The target was a winged helix DNA-binding protein from Novosphingobium, or possibly one domain of it: MDAIGIAEAIYRFRRRRDLLLEHQGIGQLFTDPAWDMLLDLFIARGRGRSISITSLCIAGCVPATTGLRWIELLVSNGLANRRADETDGRRTFIEISDTGYRMLEDLLGGRGHEAAGPV

The starting binder was an 88-residue miniprotein: GAEEFRLVYRLIKRAMDREPELARLAKPVNVARTMYILIRESGLDAREVVRAAERALARPSPIPPVKLAFRVLESQFLPHLQREARAQ

A model of the two together, with the target as the first chain:
């Protein structure tokens, strides 16, 4: 299992947790949109897929207005980039940056330290 | 088993006692069951997860206690996956 496969397993774990907690009415208290978006962007790039802004907000489990704020934070911190959809000028794709990709690849691949611990 | 669930329950009960708003929304036994399910599905050792979560909860943190406990669980899952990846 490579770093992309590890990212997919963690993403599935987080969705399972959220589902179970939502059955108790408390799922919203455990969301972490920025991390979920980064995982989704990392997986998409590793699988050769493009992600629209709308799809990324769904991946972050937040309403579109909240999701746009998190996307702007990722872009302004150099972890993601916007790219215009060449086939539909009204649609924008979001991609993980090279910096963001290397960060997640190192973190998930286990290179050199314990940054994946509790924050 | 029943011993492992009891450890998870005591952890969650202690954490929820520090969050009265959460305790009004959910019962500790149900939150503990959620954590136990995730531990079992992830192939992790409940005793080790509880021990790690208790250490984290003993320190000051801006993260609410129950959320922190689930964050610790996820943090145990990553090294587990990394070890499995190397074994293939």
């Amino acid at each position: 299992m490579d770093a992309i496969g590890i990212a997919e397993a963690i993403y599935r774990f987080r969705r399972r947790r959220d589902l179970l907690l939502e059955h108790q009415g408390i799922g919203q208290l455990f969301t972490d949109p920025a991390w979920d978006m980064l995982l989704d962007l990392f997986i998409a790039r590793g699988r050769g897929r493009s992600i629209s802004i709308t799809s990324l907000c769904i991946a972050g489990c937040v309403p579109a207005t909240t999701g746009l704020r998190w996307i702007e934070l990722l872009v302004s911190n150099g972890l993601a980039n916007r790219r215009a959809d060449e086939t539909d000028g009204r649609r924008t794709f979001i991609e993980i940056s090279d910096t963001g990709y290397r960060m997640l690849e190192d973190l998930l691949g286990g290179r050199g330290h314990e940054a994946a611990g509790p924050v | 088993g029943a011993e492992e669930f009891r450890l998870v329950y005591r952890l969650i009960k202690r954490a929820m006692d520090r969050e009265p708003e959460l305790a009004r929304l959910a019962k500790p036994v149900n939150v503990a069951r959620t954590m136990y399910i995730l531990i079992r599905e992830s192939g992790l050792d409940a005793r080790e997860v509880v021990r790690a979560a208790e250490r984290a909860l003993a320190r000051p943190s801006p993260i609410p206690p129950v959320k922190l406990a689930f964050r610790v669980l996820e943090s145990q899952f990553l090294p587990h996956l990394q070890r499995e990846a190397r074994a293939q």

The site was a largely helical surface of the target, with hydrophobic residues such as Ile10, Phe13, Leu20, Ile26, Phe30 and Leu108 around three arginines, Arg14, Arg16 and Arg17. The binder faced it mainly with helices 3 and 5. All structures and binding outcomes here were computed, so experiments might show otherwise.

## Trial 1

The E41Q, E74Q and R86N variant was predicted to engage the target less strongly than the running best, then the starting design. Binder Glu41 had formed a salt bridge with target Arg16, which glutamine scarcely reached. Gln74 reduced the salt bridges with target Arg14 and Arg17 to hydrogen bonds. Position 86 made no steady contact either way, so lost charge pairing was the likely cost.

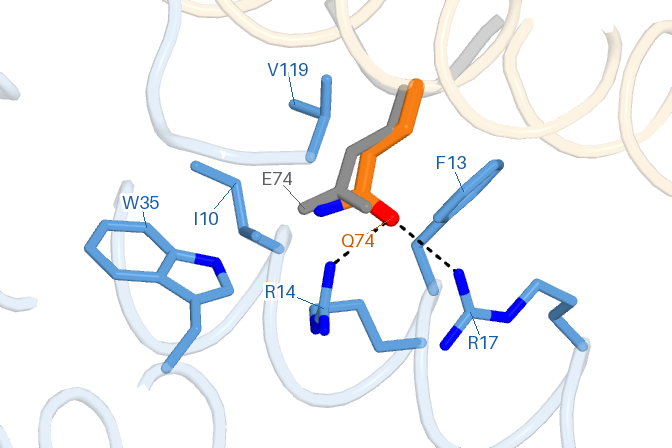
E74Q near target Phe13, Arg14 and Arg17, with the old side chain gray, the new one orange and target residues blue. Throughout, dashed lines are the polar contacts of just the one model drawn; a bond that most other predictions lack is treated as absent in the text.

## Trial 2

The I37T, S42N and E74D variant was expected to bind about as well as the running best, which stayed in place. Binder Asp74 kept both salt bridges, suggesting that charge mattered more than length there. Asn42 added packing against target Phe13, while position 37 remained peripheral.

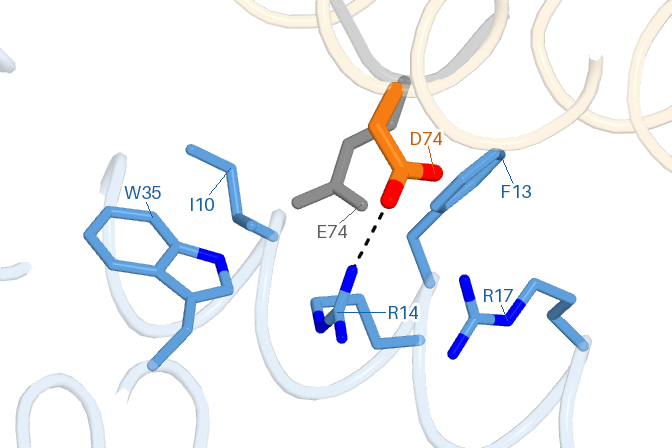
E74D near target Phe13, Arg14 and Arg17.

## Trial 3

With S75F, L81Y and Q82M, the predicted verdict was severe impairment. The binder shifted, and its Tyr81 lost leucine's packing against target Met1, Ile6, Ala9 and Ile10. Met82 lacked glutamine's hydrogen bonds to the backbone of target Leu107 and Leu108. New contacts from Phe75 to target Trp35 and Pro118 apparently could not compensate.

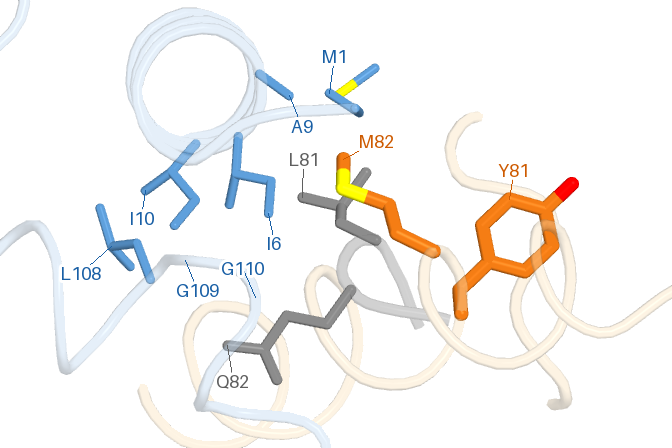
Q82M and L81Y near target Ile6, Ala9, Ile10 and Leu108.

## Trial 4

The K67Q and L78V variant engaged the target about as strongly as the running best in the model, and was not retained. Binder Gln67 still lay against target Phe30 and added a hydrogen bond to Leu29's backbone. The shorter Val78 reached target Ile10 but no longer Leu108. Binder Arg71 also lost its salt bridge to target Asp32, so gains and losses may have balanced.

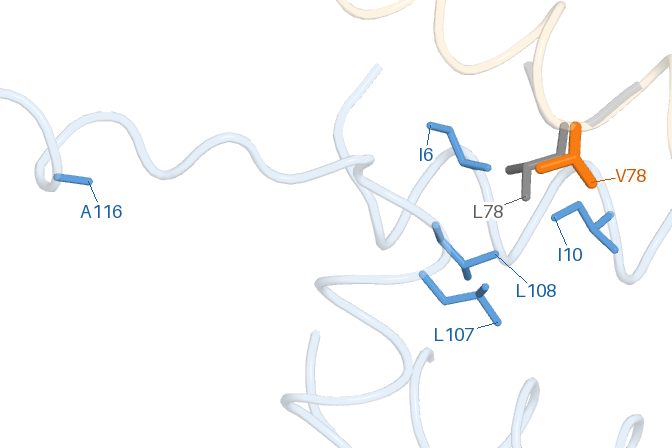
L78V near target Ile10 and Leu108.

## Trial 5

The L38F and E41K variant was expected to bind far less tightly than the running best. No reliable binding arrangement emerged. Binder Leu38 had nestled among target Phe13, Arg16, Arg17 and Leu20, where a ring might not fit, and Lys41 brought a positive charge to the position that had paired with Arg16. Either could have been responsible.

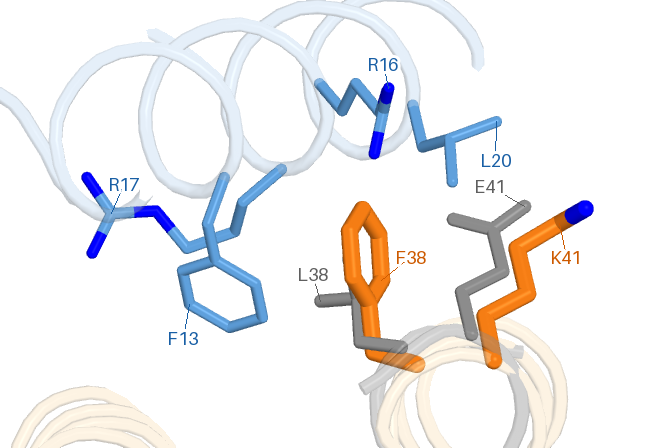
L38F and E41K near target Phe13, Arg16, Arg17 and Leu20.

## Trial 6

Introducing K67R and R71M impaired predicted binding. Binder Arg67 rested on target Phe30 as lysine had, but uncharged Met71 gave up the salt bridge to target Asp32. That loss may have contributed, although trial 4 had absorbed it.

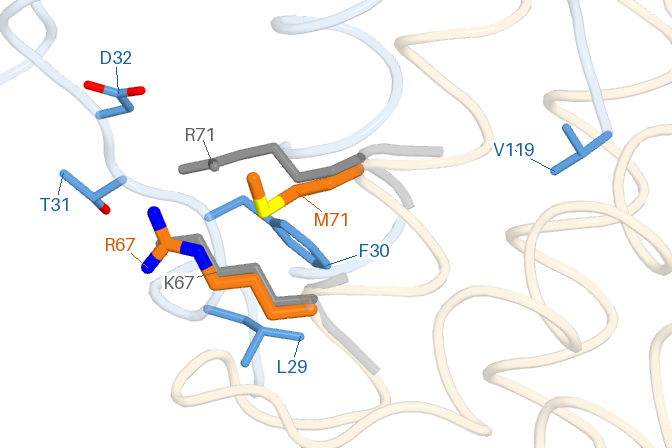
K67R and R71M near target Phe30 and Asp32.

## Trial 7

The N30Q and K67F variant was computed to engage the target less strongly than the running best. Binder Gln30 still touched target Gln24 but lost a backbone hydrogen bond, and Phe67 found no partner beyond target Phe30. Binder Arg71 now lay near target Arg14, a potentially repulsive pairing.

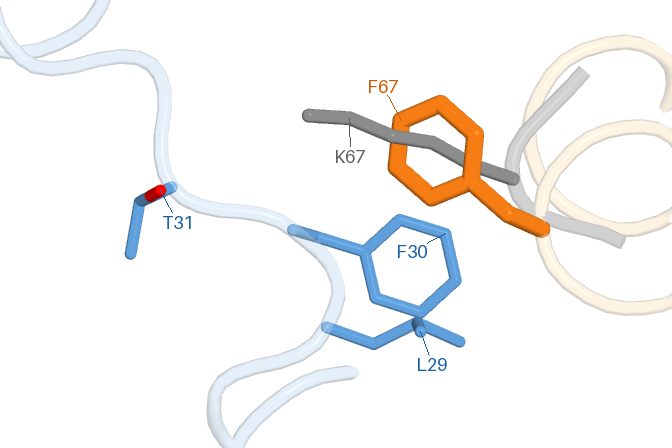
K67F near target Leu29 and Phe30.

## Trial 8

The L22K and K67Y variant was expected to bind less tightly than the running best. Binder position 22 exchanged target Ile26 for Leu29, and Tyr67 covered both Leu29 and Phe30. However, binder Val66 left Phe30, and Arg71 lost target Asp32 and approached Arg14. Both aromatic residues at position 67 thus came with the same unfavorable charge pairing.

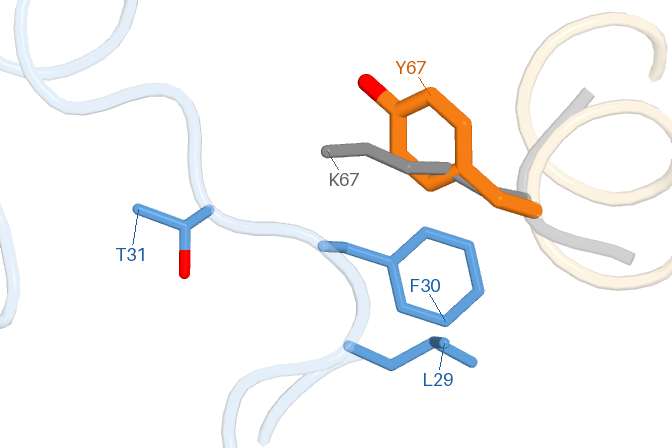
K67Y near target Leu29 and Phe30.

## Trial 9

For V31Q and S75A, the predicted verdict was severe impairment. Binder Gln31 only grazed target Leu21, Gln24 and Ile26, much as valine had grazed the latter two, and Ala75 lost a faint contact with target Ala116. These small changes did not explain the result.

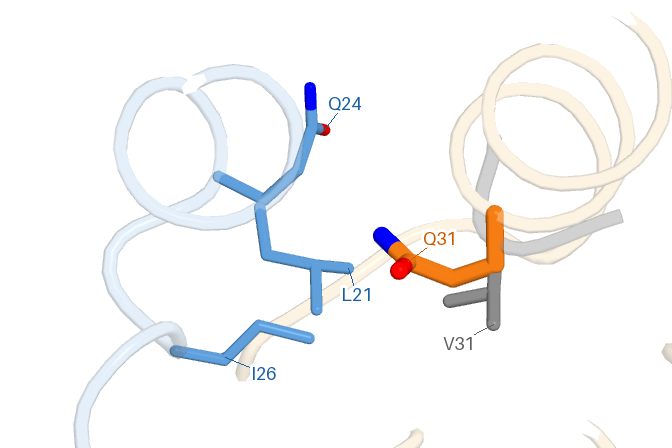
V31Q near target Leu21, Gln24 and Ile26.

## Trial 10

The S75I and Q88M variant was predicted to engage the target less strongly than the running best. Binder Ile75 gained packing against target Val119, and Glu74 a hydrogen bond to target Trp35. Met88, however, lost glutamine's hydrogen bond to the backbone of target Met1, one possible cost.

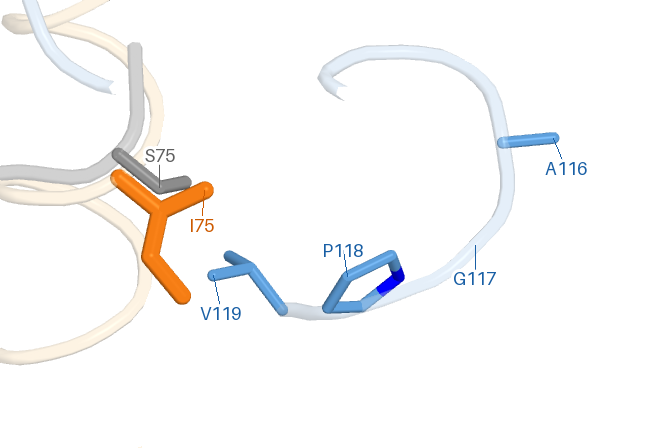
S75I near target Pro118 and Val119.

## Trial 11

The L22R, L81M and A85S variant was expected to bind far less tightly than the running best. The model could not place it with confidence. The original binder residues had all made hydrophobic contacts: Leu22 with target Ile26, Ala85 with Met1, and Leu81 with the patch from Met1 to Ile10. Disturbing both ends of the interface may have been too much.

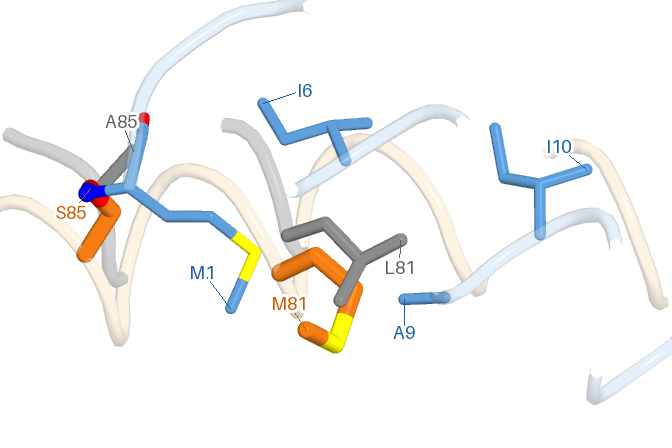
L81M and A85S near target Met1, Ile6, Ala9 and Ile10.

## Trial 12

With A26V, Q76H and F77Y, the predicted verdict was essentially no change, and the running best stood. Binder Val26 added target Gln24 to its contact with Ile26, and Tyr77 reached target Ile10 as well as Phe13. Position 76 stayed uninvolved. The extra packing brought no evident benefit.

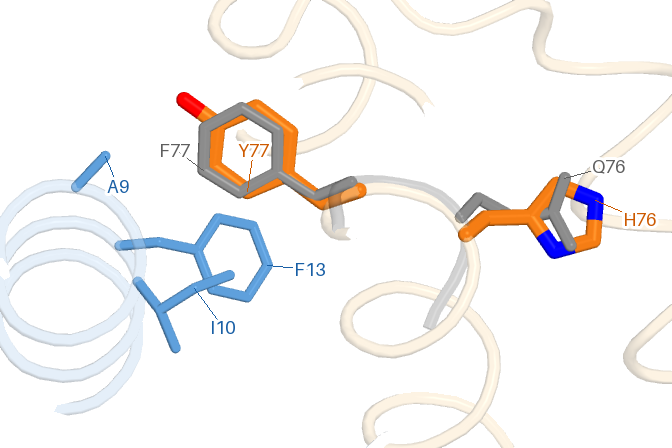
F77Y and Q76H near target Ala9, Ile10 and Phe13.

## Trial 13

The L22F, T34A and F77Y variant was predicted to engage the target more strongly than the running best, and replaced it. Binder Leu22 had touched only target Ile26, whereas phenylalanine spanned the hydrophobic cluster of Ile26, Leu29 and Phe30. Ala34 kept target Leu20 but lost threonine's hydrogen bond to Gln24. Tyr77 made the same contacts as in trial 12, leaving Phe22 a plausible but unproven source of the gain.

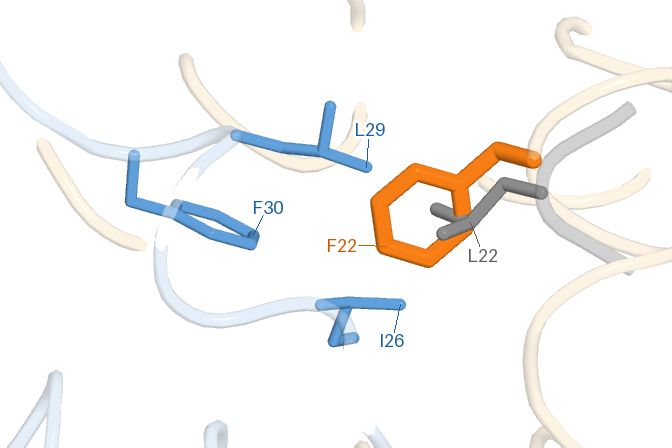
L22F near target Ile26, Leu29 and Phe30.

## Trial 14

The L38V and L78S variant was expected to bind far less tightly than the new running best. It yielded no trustworthy complex. Valine may have underfilled the space beside target Phe13 and Leu20, while polar serine was a poor substitute for the leucine against target Leu108.

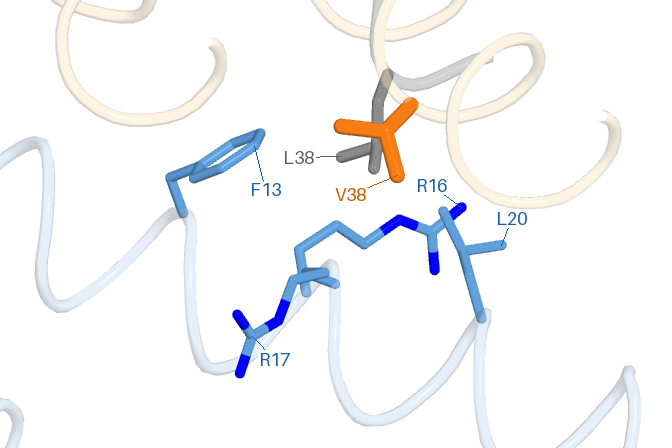
L38V near target Phe13, Arg16, Arg17 and Leu20.

## Trial 15

Introducing L38W and R86I severely impaired predicted binding. Binder Trp38 kept leucine's partners and added a hydrogen bond to the backbone of target Phe13, but binder Leu81 lost target Met1, Ile6 and Ile10. The bulky ring may have displaced the binder. Ile86 also removed a salt bridge that arginine made with target Glu114 in the running best.

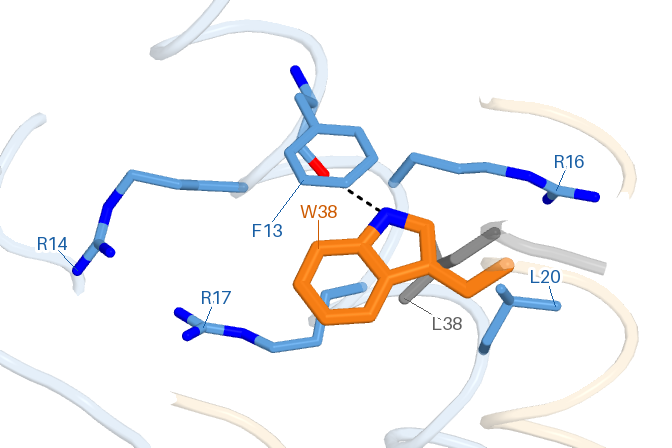
L38W near target Phe13, Arg16, Arg17 and Leu20.

## Trial 16

The N30D and P79E variant was computed to engage the target far more strongly than the running best, and took its place. Binder Asp30 stayed against target Gln24 without asparagine's hydrogen bond, and position 79 had no steady contact before or after. Elsewhere, binder Glu74 gained target Ile10 and a hydrogen bond to Trp35, and Tyr77 gained Ala9. The effect may have been indirect: proline disrupts helical hydrogen bonding, so its removal could have steadied helix 5.

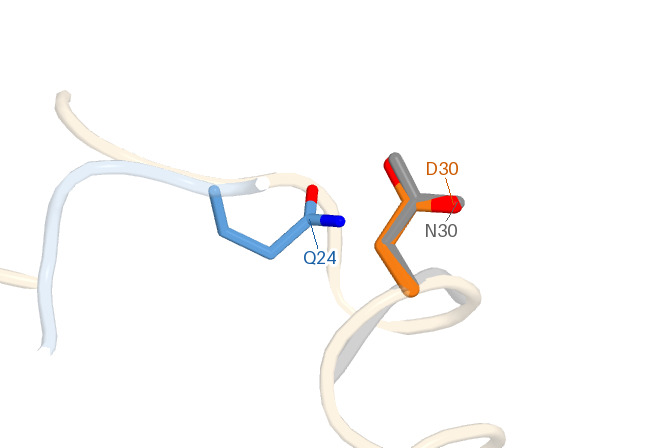
N30D near target Gln24.

## Trial 17

The F22Y, S75H and Q82Y variant was expected to bind far less tightly than the running best. Binder Tyr22 kept only target Leu29, perhaps because its hydroxyl suited the hydrophobic cluster poorly. His75 met target Gly117 and Pro118, and Tyr82 hydrogen-bonded to the backbone of target Leu108 and Gly110. Yet binder Leu78, Leu81 and Gln88 each lost a contact, suggesting that the added bulk unseated helix 5.

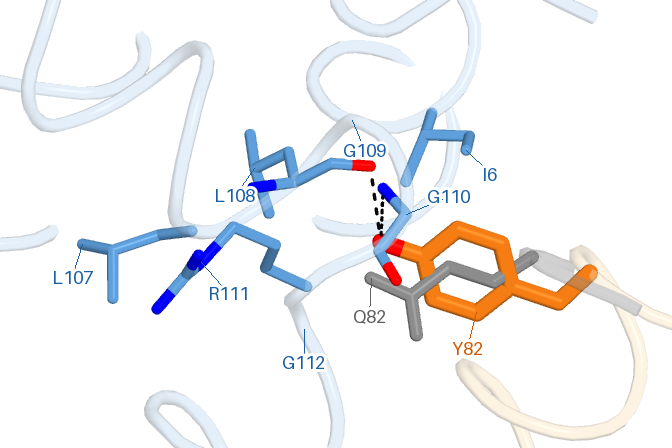
Q82Y near target Ile6, Leu107, Leu108 and Gly110.

## The overall best

The best design came from trial 16 and carried L22F, N30D, T34A, F77Y and P79E. Its interface was modelled with confidence, and its predicted binding far exceeded the starting design's.

Its sequence was: GAEEFRLVYRLIKRAMDREPEFARLAKPVDVARAMYILIRESGLDAREVVRAAERALARPSPIPPVKLAFRVLESQYLEHLQREARAQ

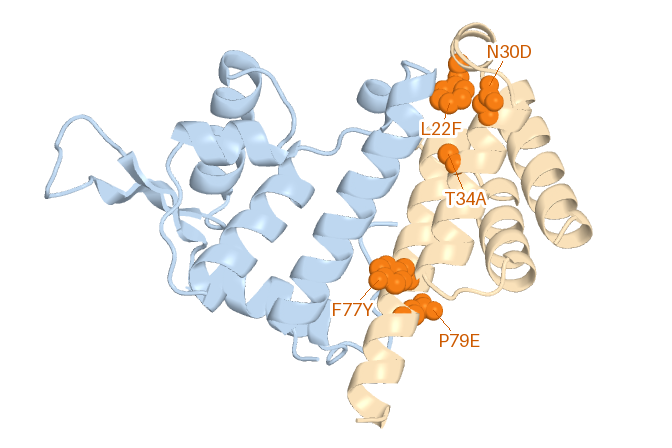
The final complex, with the target pale blue, the binder pale orange and side chains differing from the start as orange spheres.

## What the target wanted

Because replacements came in groups, the lessons for single positions were inferences. The predictions favored well-fitted hydrophobic side chains in the binder: Phe22 across target Ile26, Leu29 and Phe30; Leu38 between Phe13 and Leu20; an aromatic residue at 77 against Phe13; and Leu78 and Leu81 on the surface around Ile10. Binder Val66 and Phe70, never varied, also covered target Phe30.

Among polar residues, they favored acids at binder positions 41 and 74 facing the target's arginines, Arg71 opposite target Asp32, and Gln82 and Gln88 bonding to the target's backbone. Asp30 and Glu79 were favored as a pair.

They disfavored variants that resized binder Leu38, replaced Leu81 or Ser75, neutralized the acids at 41 and 74, or placed a positive charge at 22 or a ring at 67. Added contacts were generally no help when existing ones were lost elsewhere.